# Covering a greasy helix beside an acid: a nanobody on a winged helix-turn-helix domain

The target is a winged helix-turn-helix domain from Bacillota, a fold best known for binding DNA. The site poses a mixed chemical problem. Helix residues L13, C14, L17 and L56 offer a hydrophobic surface that wants to be covered, with V3 and Y10 beside it. Yet E18, next to L17, carries a negative charge that wants a polar partner. A good binder has to satisfy both.

Target sequence: KDVTLTLKEYELLCLLLENKGIVLSRDRILDKVWGDAMGRESRTVDVHIRTLRQKLGPAGGCIETVRGIGYKLKGAD

The binder is a nanobody, which reaches the site with its three variable loops, CDR1, CDR2 and CDR3. Its residues are numbered sequentially along the chain, not by an antibody scheme.

Starting binder sequence: QVQLQESGGGLVQAGGSLRLSCAASEHTFSFYAMGWFRQAPGKEREFVAAIYWVSGNTYYADSVKGRFTISRDNAKRTQYLQMSSLKPEDTAVYYCAAEGFSITRSGIPLSTYWGQGTQVTVSS

Predicted complex (target, then binder):
């Protein structure tokens, strides 16, 4: 398709795909995608989820916000 | 069209080592996992090893645990299979595989992509 993801958006989506159906906390996502660049705000994750959803268009609905916890990619339930 | 390029196969004596490499040639190809399968003459293709691209988590078939190590270099979009303590039973065509994704209106479907294979022959 003609969707272009930044490196971090790609890495974020890959992490969600690896963990399809499992809620990943914002801190877990921050650690795995941004690594030891600790001290970054959890909002970095929120901003990237937002841009990723926008780039995914209708498929962005596959990314579920679990309020107060984090994000998951919906599995085949 | 995705192309996976294997290299490093060949002939080696039992007990020896080989390192296989596989690179994804298409920059726009989106994958989240890579791995290896192998097929010996007269046998079905079997799983050997896999690695998740972001996490680095690895998985191995029981027959190769402790002898084979899969790794990746994210910058080069390349995965490697270090094979050690090779046995004649490891003789097979080794296929690079990647699990890719695409984006559709209904979701993020997954597909498996295959290389052409590289021959590994372990002599007695």
């Amino acid at each position: 398709k003609d969707v272009t993801l930044t490196l971090k958006e790609y890495e974020l989506l890959c992490l969600l795909l690896e963990n399809k159906g499992i809620v990943l906390s914002r801190d877990r996502i921050l650690d795995k995608v941004w690594g030891d660049a600790m001290g970054r705000e959890s909002r970095t994750v929120d901003v990237h989820i937002r841009t990723l959803r926008q780039k995914l268009g209708p498929a962005g609905g596959c990314i579920e916000t679990v309020r107060g916890i984090g994000y998951k990619l919906k599995g085949a339930d | 069209q995705v192309q996976l390029q294997e290299s490093g196969g060949g002939l080696v004596q039992a007990g020896g080592s080989l390192r296989l490499s596989c690179a994804a040639s298409e920059h726009t190809f989106s994958f989240y996992a890579m791995g290896w399968f192998r097929q010996a003459p007269g046998k079905e293709r079997e799983f050997v090893a896999a690695i998740y691209w972001v996490s680095g988590n690895t998985y191995y078939a029981d027959s190769v645990k402790g002898r084979f190590t899969i790794s990746r270099d994210n910058a080069k979009r390349t995965q490697y299979l270090q094979m050690s303590s090779l046995k004649p039973e490891d003789t097979a065509v080794y296929y690079c595989a990647a699990e890719g994704f695409s984006i559709t209106r209904s979701g993020i479907p997954l597909s498996t992509y295959w290389g052409q294979g590289t021959q590994v022959t372990v002599s007695s």

At the start, CDR3 residues F101 and I103 cover hydrophobic target residues, while CDR2 residues S55 and N57 hydrogen-bond to E18. In CDR1, Y32 lies against C14, L17 and E18. Structures and binding effects alike are computational predictions here; nothing has been measured.

Each variant below changes the running best, the best design found so far.

## 1. F101->Y

The replacement at F101, in CDR3, is predicted to bind far worse, so the starting design remains the running best. F101 sits against the target's Y10, L13 and L17. With Y101 the model settles on no reliable placement, so its new contacts cannot be read. Tyrosine keeps the aromatic ring but adds a polar hydroxyl, which probably suits this greasy surface poorly.

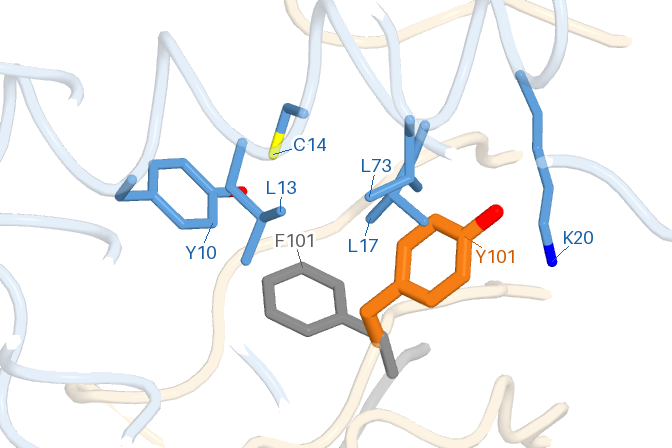
F101->Y laid onto the earlier design's pose, with the old side chain in gray, the new one in orange and target residues including Y10, L13 and L17 in blue. The close-ups each come from a single predicted structure, whose polar contacts are dashed; the text goes by what most predictions agree on, which may be fewer bonds.

## 2. L110->S

Replacing L110, late in CDR3, increases predicted affinity, and this variant becomes the running best. L110 only grazes the target's L17, and S110 only grazes K20, so little direct contact is at stake. Elsewhere, I108 now covers L17 and L56, while N57 loses its hydrogen bond to E18. The added hydrophobic contact may outweigh that loss.

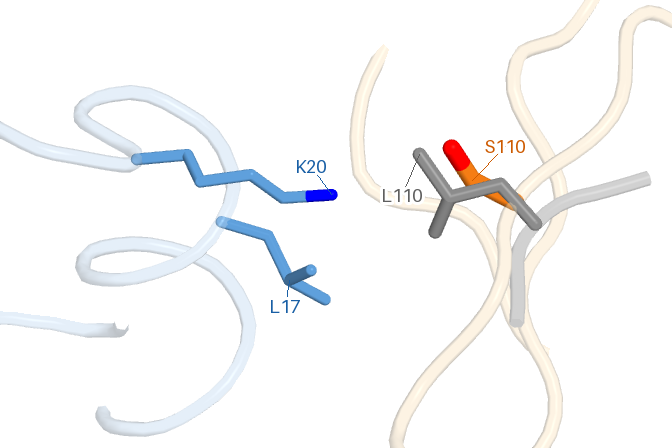
L110->S, with target residues L17 and K20.

## 3. G107->A

This CDR3 replacement leaves predicted binding about the same, and the running best stays. Both G107 and A107 make only slight contact with the target's A59 and C62. R105 gains a backbone-to-backbone hydrogen bond with A59, without visible benefit. Adding one methyl group is a small change, which fits the flat result.

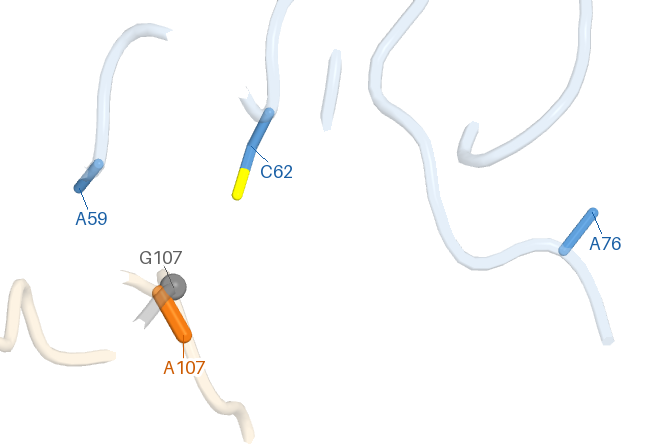
G107->A, with target residues A59, C62 and A76.

## 4. Y52->W

In CDR2, the replacement of Y52 is predicted to destabilize the complex, and it is not carried forward. Y52 rests against the target's E18, and so does W52. Away from the edit, I108 loses its contact with L56. Tryptophan is still aromatic but bulkier, and it lacks tyrosine's hydroxyl, which may matter beside an acid.

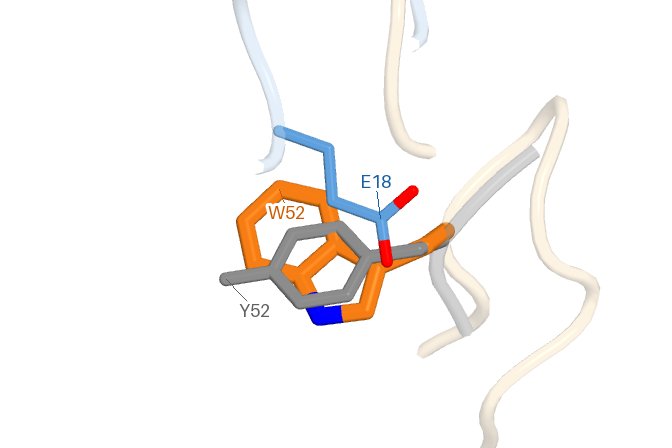
Y52->W, beside target residue E18.

## 5. F29->L

The variant with L29 in CDR1 is predicted to bind worse, and the running best is unchanged. Neither F29 nor L29 holds a steady contact with the target, so the contacts do not explain the drop. Leucine is smaller and not aromatic; perhaps the phenylalanine helps support its own loop.

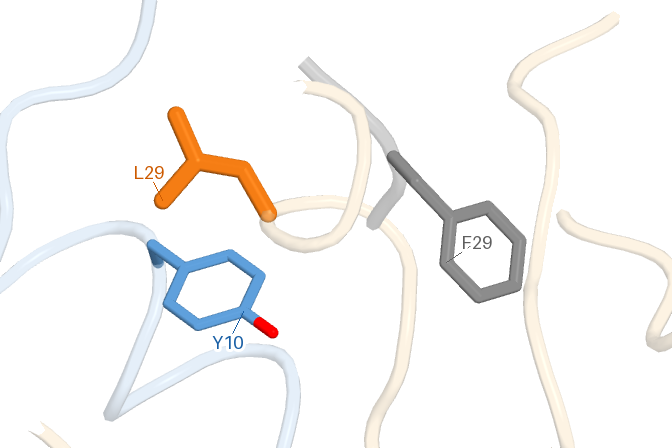
F29->L, with the old binder laid onto the new pose and target residue Y10 shown.

## 6. S30->A

Predicted affinity holds steady when S30, in CDR1, is replaced, so the running best stays. Serine and alanine alike only brush the target's Y10. Both are small, and the serine hydroxyl has no recorded hydrogen bond to lose.

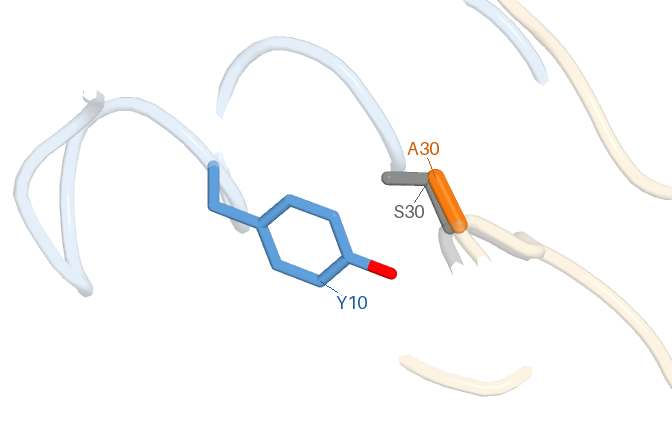
S30->A, beside target residue Y10.

## 7. F101->L

A second replacement at F101 is predicted to diminish binding greatly, and it is dropped. In the running best, F101 covers the target's Y10, L13, C14 and L17; L101 keeps only L17. The whole pose shifts. New hydrogen bonds appear from S30 to Y10, Y32 to E18 and S55 to K32, but I108 loses L56. Leucine is hydrophobic, yet smaller than phenylalanine and without its ring, so it likely covers too little.

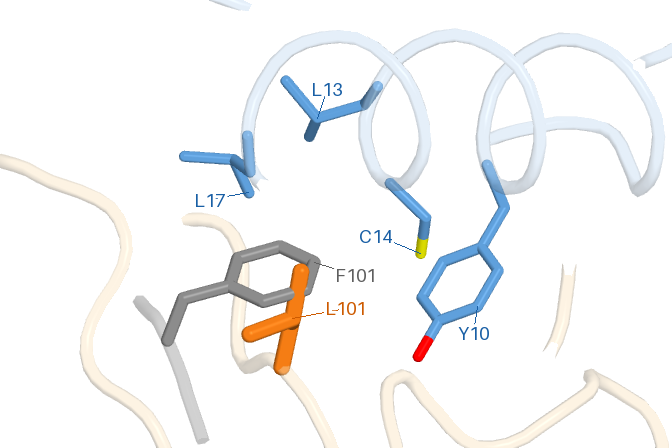
F101->L, with target residues Y10, L13, C14 and L17.

## 8. I108->L

This CDR3 replacement decreases predicted affinity, leaving the running best in place. I108 lies against the target's L17 and L56, whereas L108 turns to L13 and L73. The two side chains are equally greasy but differently branched, so shape, more than hydrophobicity, is the likely issue.

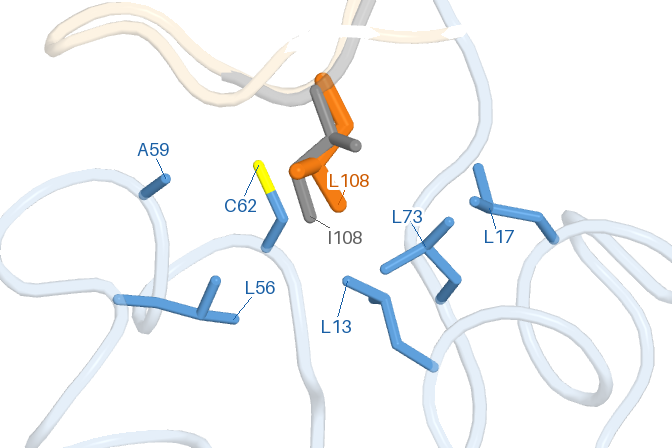
I108->L, with target residues including L13, L17, L56 and L73.

## 9. Y52->N

With N52 in CDR2, the variant is predicted to bind worse and goes no further. N52 still touches the target's E18, as Y52 does, and the neighboring W53 gains a backbone hydrogen bond to the same acid. Asparagine is polar but has no aromatic ring, and the ring may be what is missed.

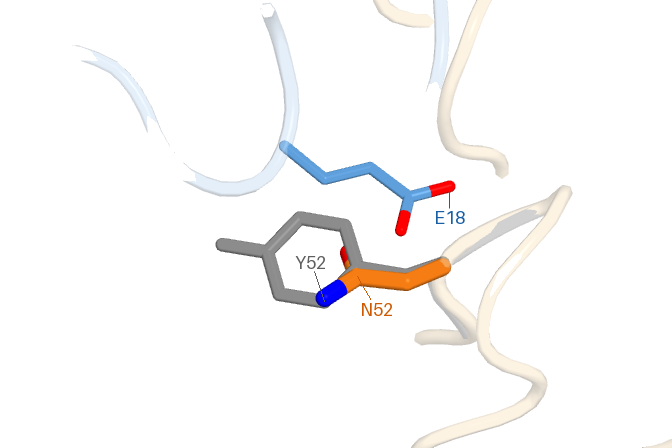
Y52->N, beside target residue E18.

## 10. S30->R

Here the replacement in CDR1 is predicted to boost binding, and the variant becomes the new running best, carrying both R30 and S110. S30 merely brushes the target's Y10. R30 lies firmly against Y10, and its side chain hydrogen-bonds to the backbone of V3. N57 also regains its hydrogen bond to E18. Arginine's length and hydrogen-bonding ability probably account for the new reach.

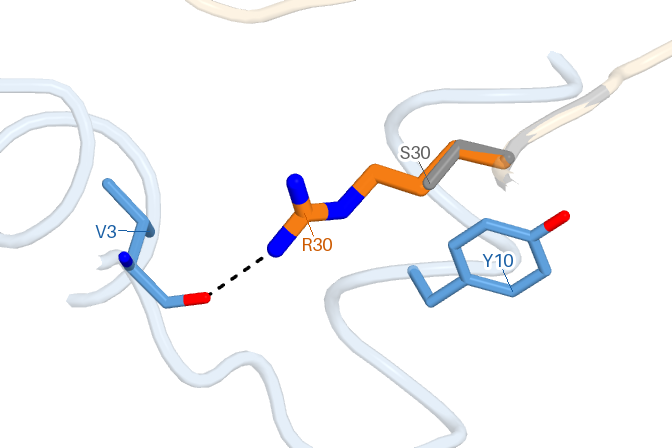
S30->R, with target residues V3 and Y10.

## 11. I103->T

Replacing I103 in CDR3 is predicted to destabilize the complex severely, so the running best stands. I103 covers the target's V3 and L56. T103 keeps L56 but loses V3, and instead forms hydrogen bonds to D2 from both its backbone and its side chain. Those polar gains do not compensate, presumably because threonine is less hydrophobic.

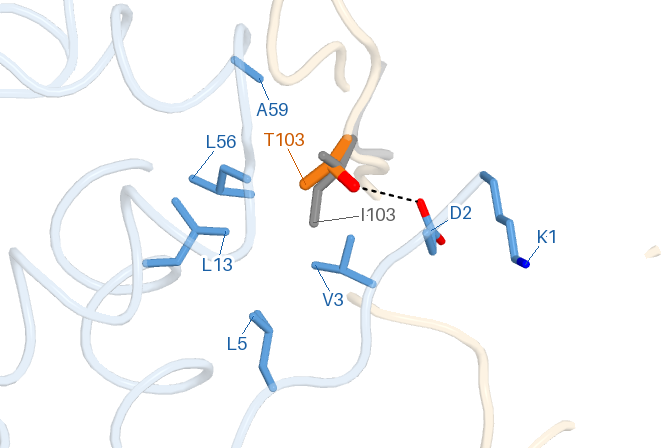
I103->T, with target residues including D2, V3 and L56.

## 12. F31->S

Predicted affinity decreases sharply for this CDR1 variant, and it is set aside. The recorded contact of F31 is a backbone hydrogen bond to the target's Y10, and S31 keeps it. I108 loses L13, which seems a modest change beside so large a drop. The loss of a big aromatic side chain may matter in a way the contacts do not show.

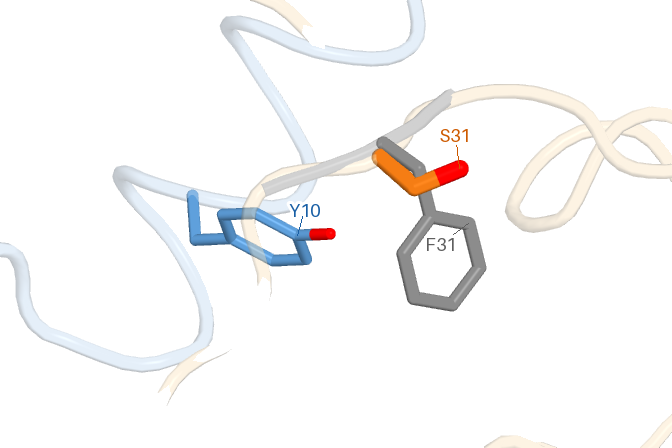
F31->S, beside target residue Y10.

## 13. F31->Q

Glutamine at the same CDR1 position is also predicted to bind far worse, and the running best remains. The backbone hydrogen bond to the target's Y10 again survives. Glutamine is longer than serine but still polar and not aromatic, so the contacts leave the loss unexplained while the phenylalanine ring remains the suspect.

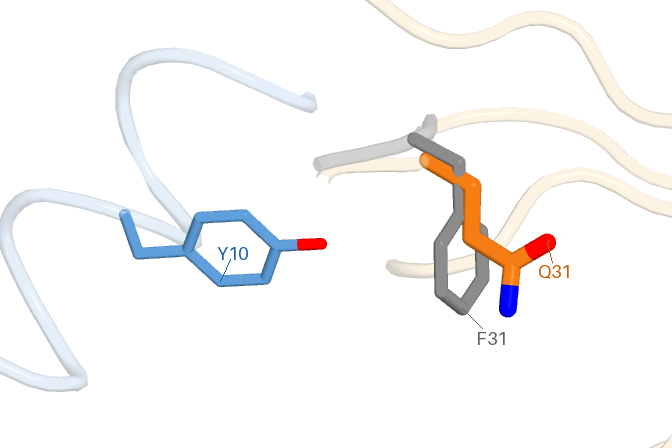
F31->Q, beside target residue Y10.

## 14. I108->L, now alongside R30

Repeated on the newer running best, this replacement is predicted to diminish binding greatly, a larger drop than before, and it is rejected. I108 now covers the target's L13, L17 and L56. L108 again keeps to L13 and L73, giving up L17 and L56. The different branching of leucine remains the likeliest reason.

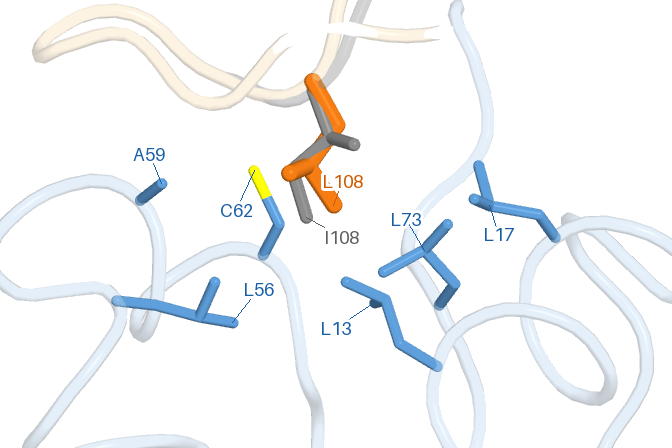
I108->L in the background with R30, with target residues including L13, L17, L56 and L73.

## 15. S55->W

Placing tryptophan at S55, in CDR2, is predicted to bind far worse, and the running best does not change. S55 hydrogen-bonds to the target's E18. W55 spreads over L15, N19, R28 and K32, with backbone hydrogen bonds to E18 and K32. Meanwhile N57 loses its hydrogen bond to E18, and I108 loses L13. More contact is not better here; tryptophan's bulk probably disturbs its surroundings.

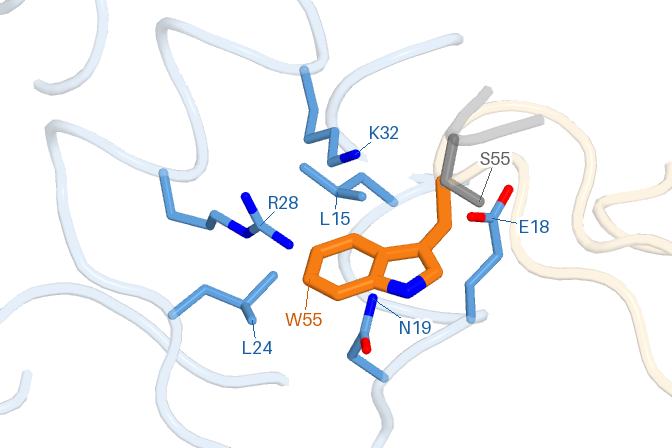
S55->W, with target residues including L15, E18, N19, R28 and K32.

## 16. R30->V

Exchanging R30 for valine in CDR1 costs a great deal of predicted affinity, so R30 stays. V30 still lies against the target's Y10 but loses the side-chain hydrogen bond to the backbone of V3, which valine cannot make. I108 also loses L13. The missing hydrogen bond is a reasonable explanation, though perhaps not a complete one.

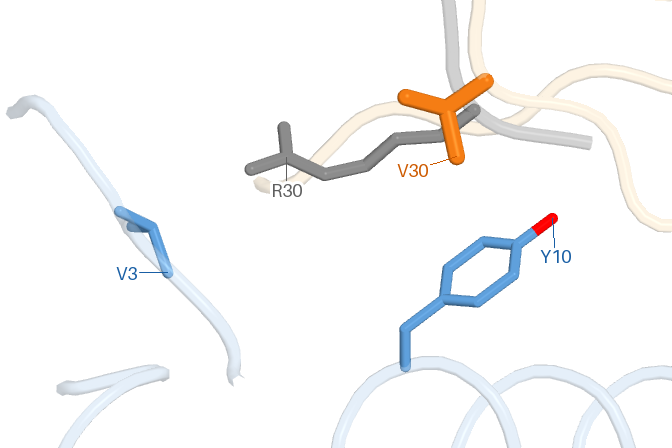
R30->V, with target residues V3 and Y10.

## 17. Y52->R

The third replacement at Y52, in CDR2, is predicted to bind worse, and the running best is kept. R52 still touches the target's E18, and S55 adds a backbone hydrogen bond to it, but N57 loses its own and I108 loses L13. Opposite charge alone does not rescue the position. Tyrosine offers both a ring and a hydroxyl, a pairing that tryptophan, asparagine and arginine all lack.

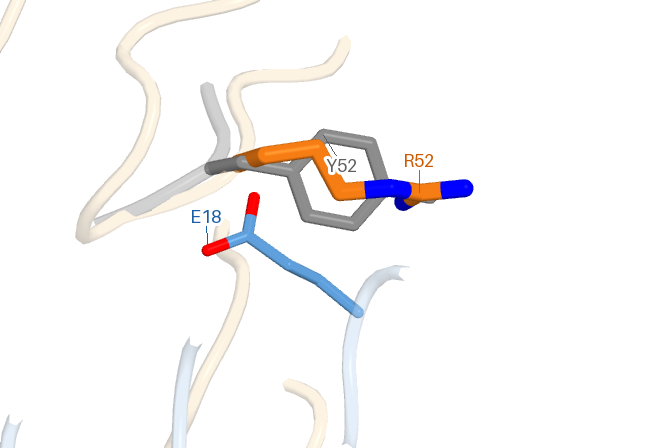
Y52->R, beside target residue E18.

## The overall best

The best design is the variant from trial 10, which differs from the start by S30->R and L110->S. It is predicted to bind far better than the starting design.

Final binder sequence: QVQLQESGGGLVQAGGSLRLSCAASEHTFRFYAMGWFRQAPGKEREFVAAIYWVSGNTYYADSVKGRFTISRDNAKRTQYLQMSSLKPEDTAVYYCAAEGFSITRSGIPSSTYWGQGTQVTVSS

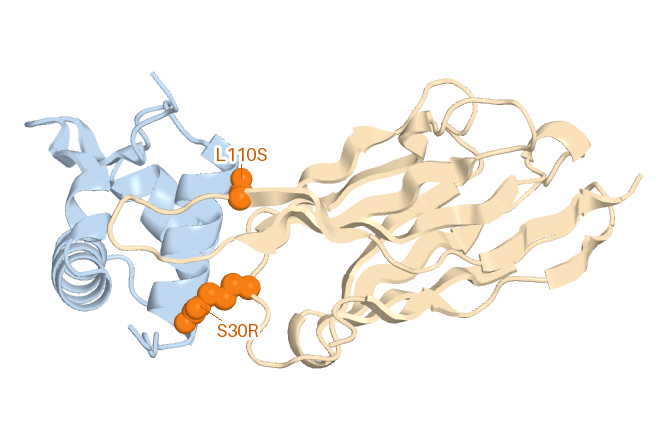
The whole final complex, with the target in pale blue, the binder in pale orange and the changed side chains R30 and S110 as orange spheres.

## What this target wants from a binder

The predictions favor a hydrophobic core built from CDR3. Position 101 wants phenylalanine: a hydroxyl on the ring or a smaller leucine both cost heavily. Position 103 favors isoleucine over threonine, and position 108 favors isoleucine over leucine in both backgrounds tested.

Around E18, the predictions favor tyrosine at 52 and a small, hydrogen-bonding serine at 55, and they warn against tryptophan at either. N57 also bonds to E18, but that bond looks helpful more than essential, since one improved variant lacked it.

In CDR1, position 30 rewards a long side chain that can hydrogen-bond to the backbone of V3 while covering Y10. Phenylalanine is favored at 31 and 29, for reasons the contacts do not reveal. At 110, serine is preferred to leucine, although the changes in contact lie mostly elsewhere. Y32 and V54 also touch the helix surface, but no replacement tests them.

The broader lesson is to keep the greasy center well filled, keep its edges polar, and not count contacts as success: several variants gain new ones and are still predicted to bind worse.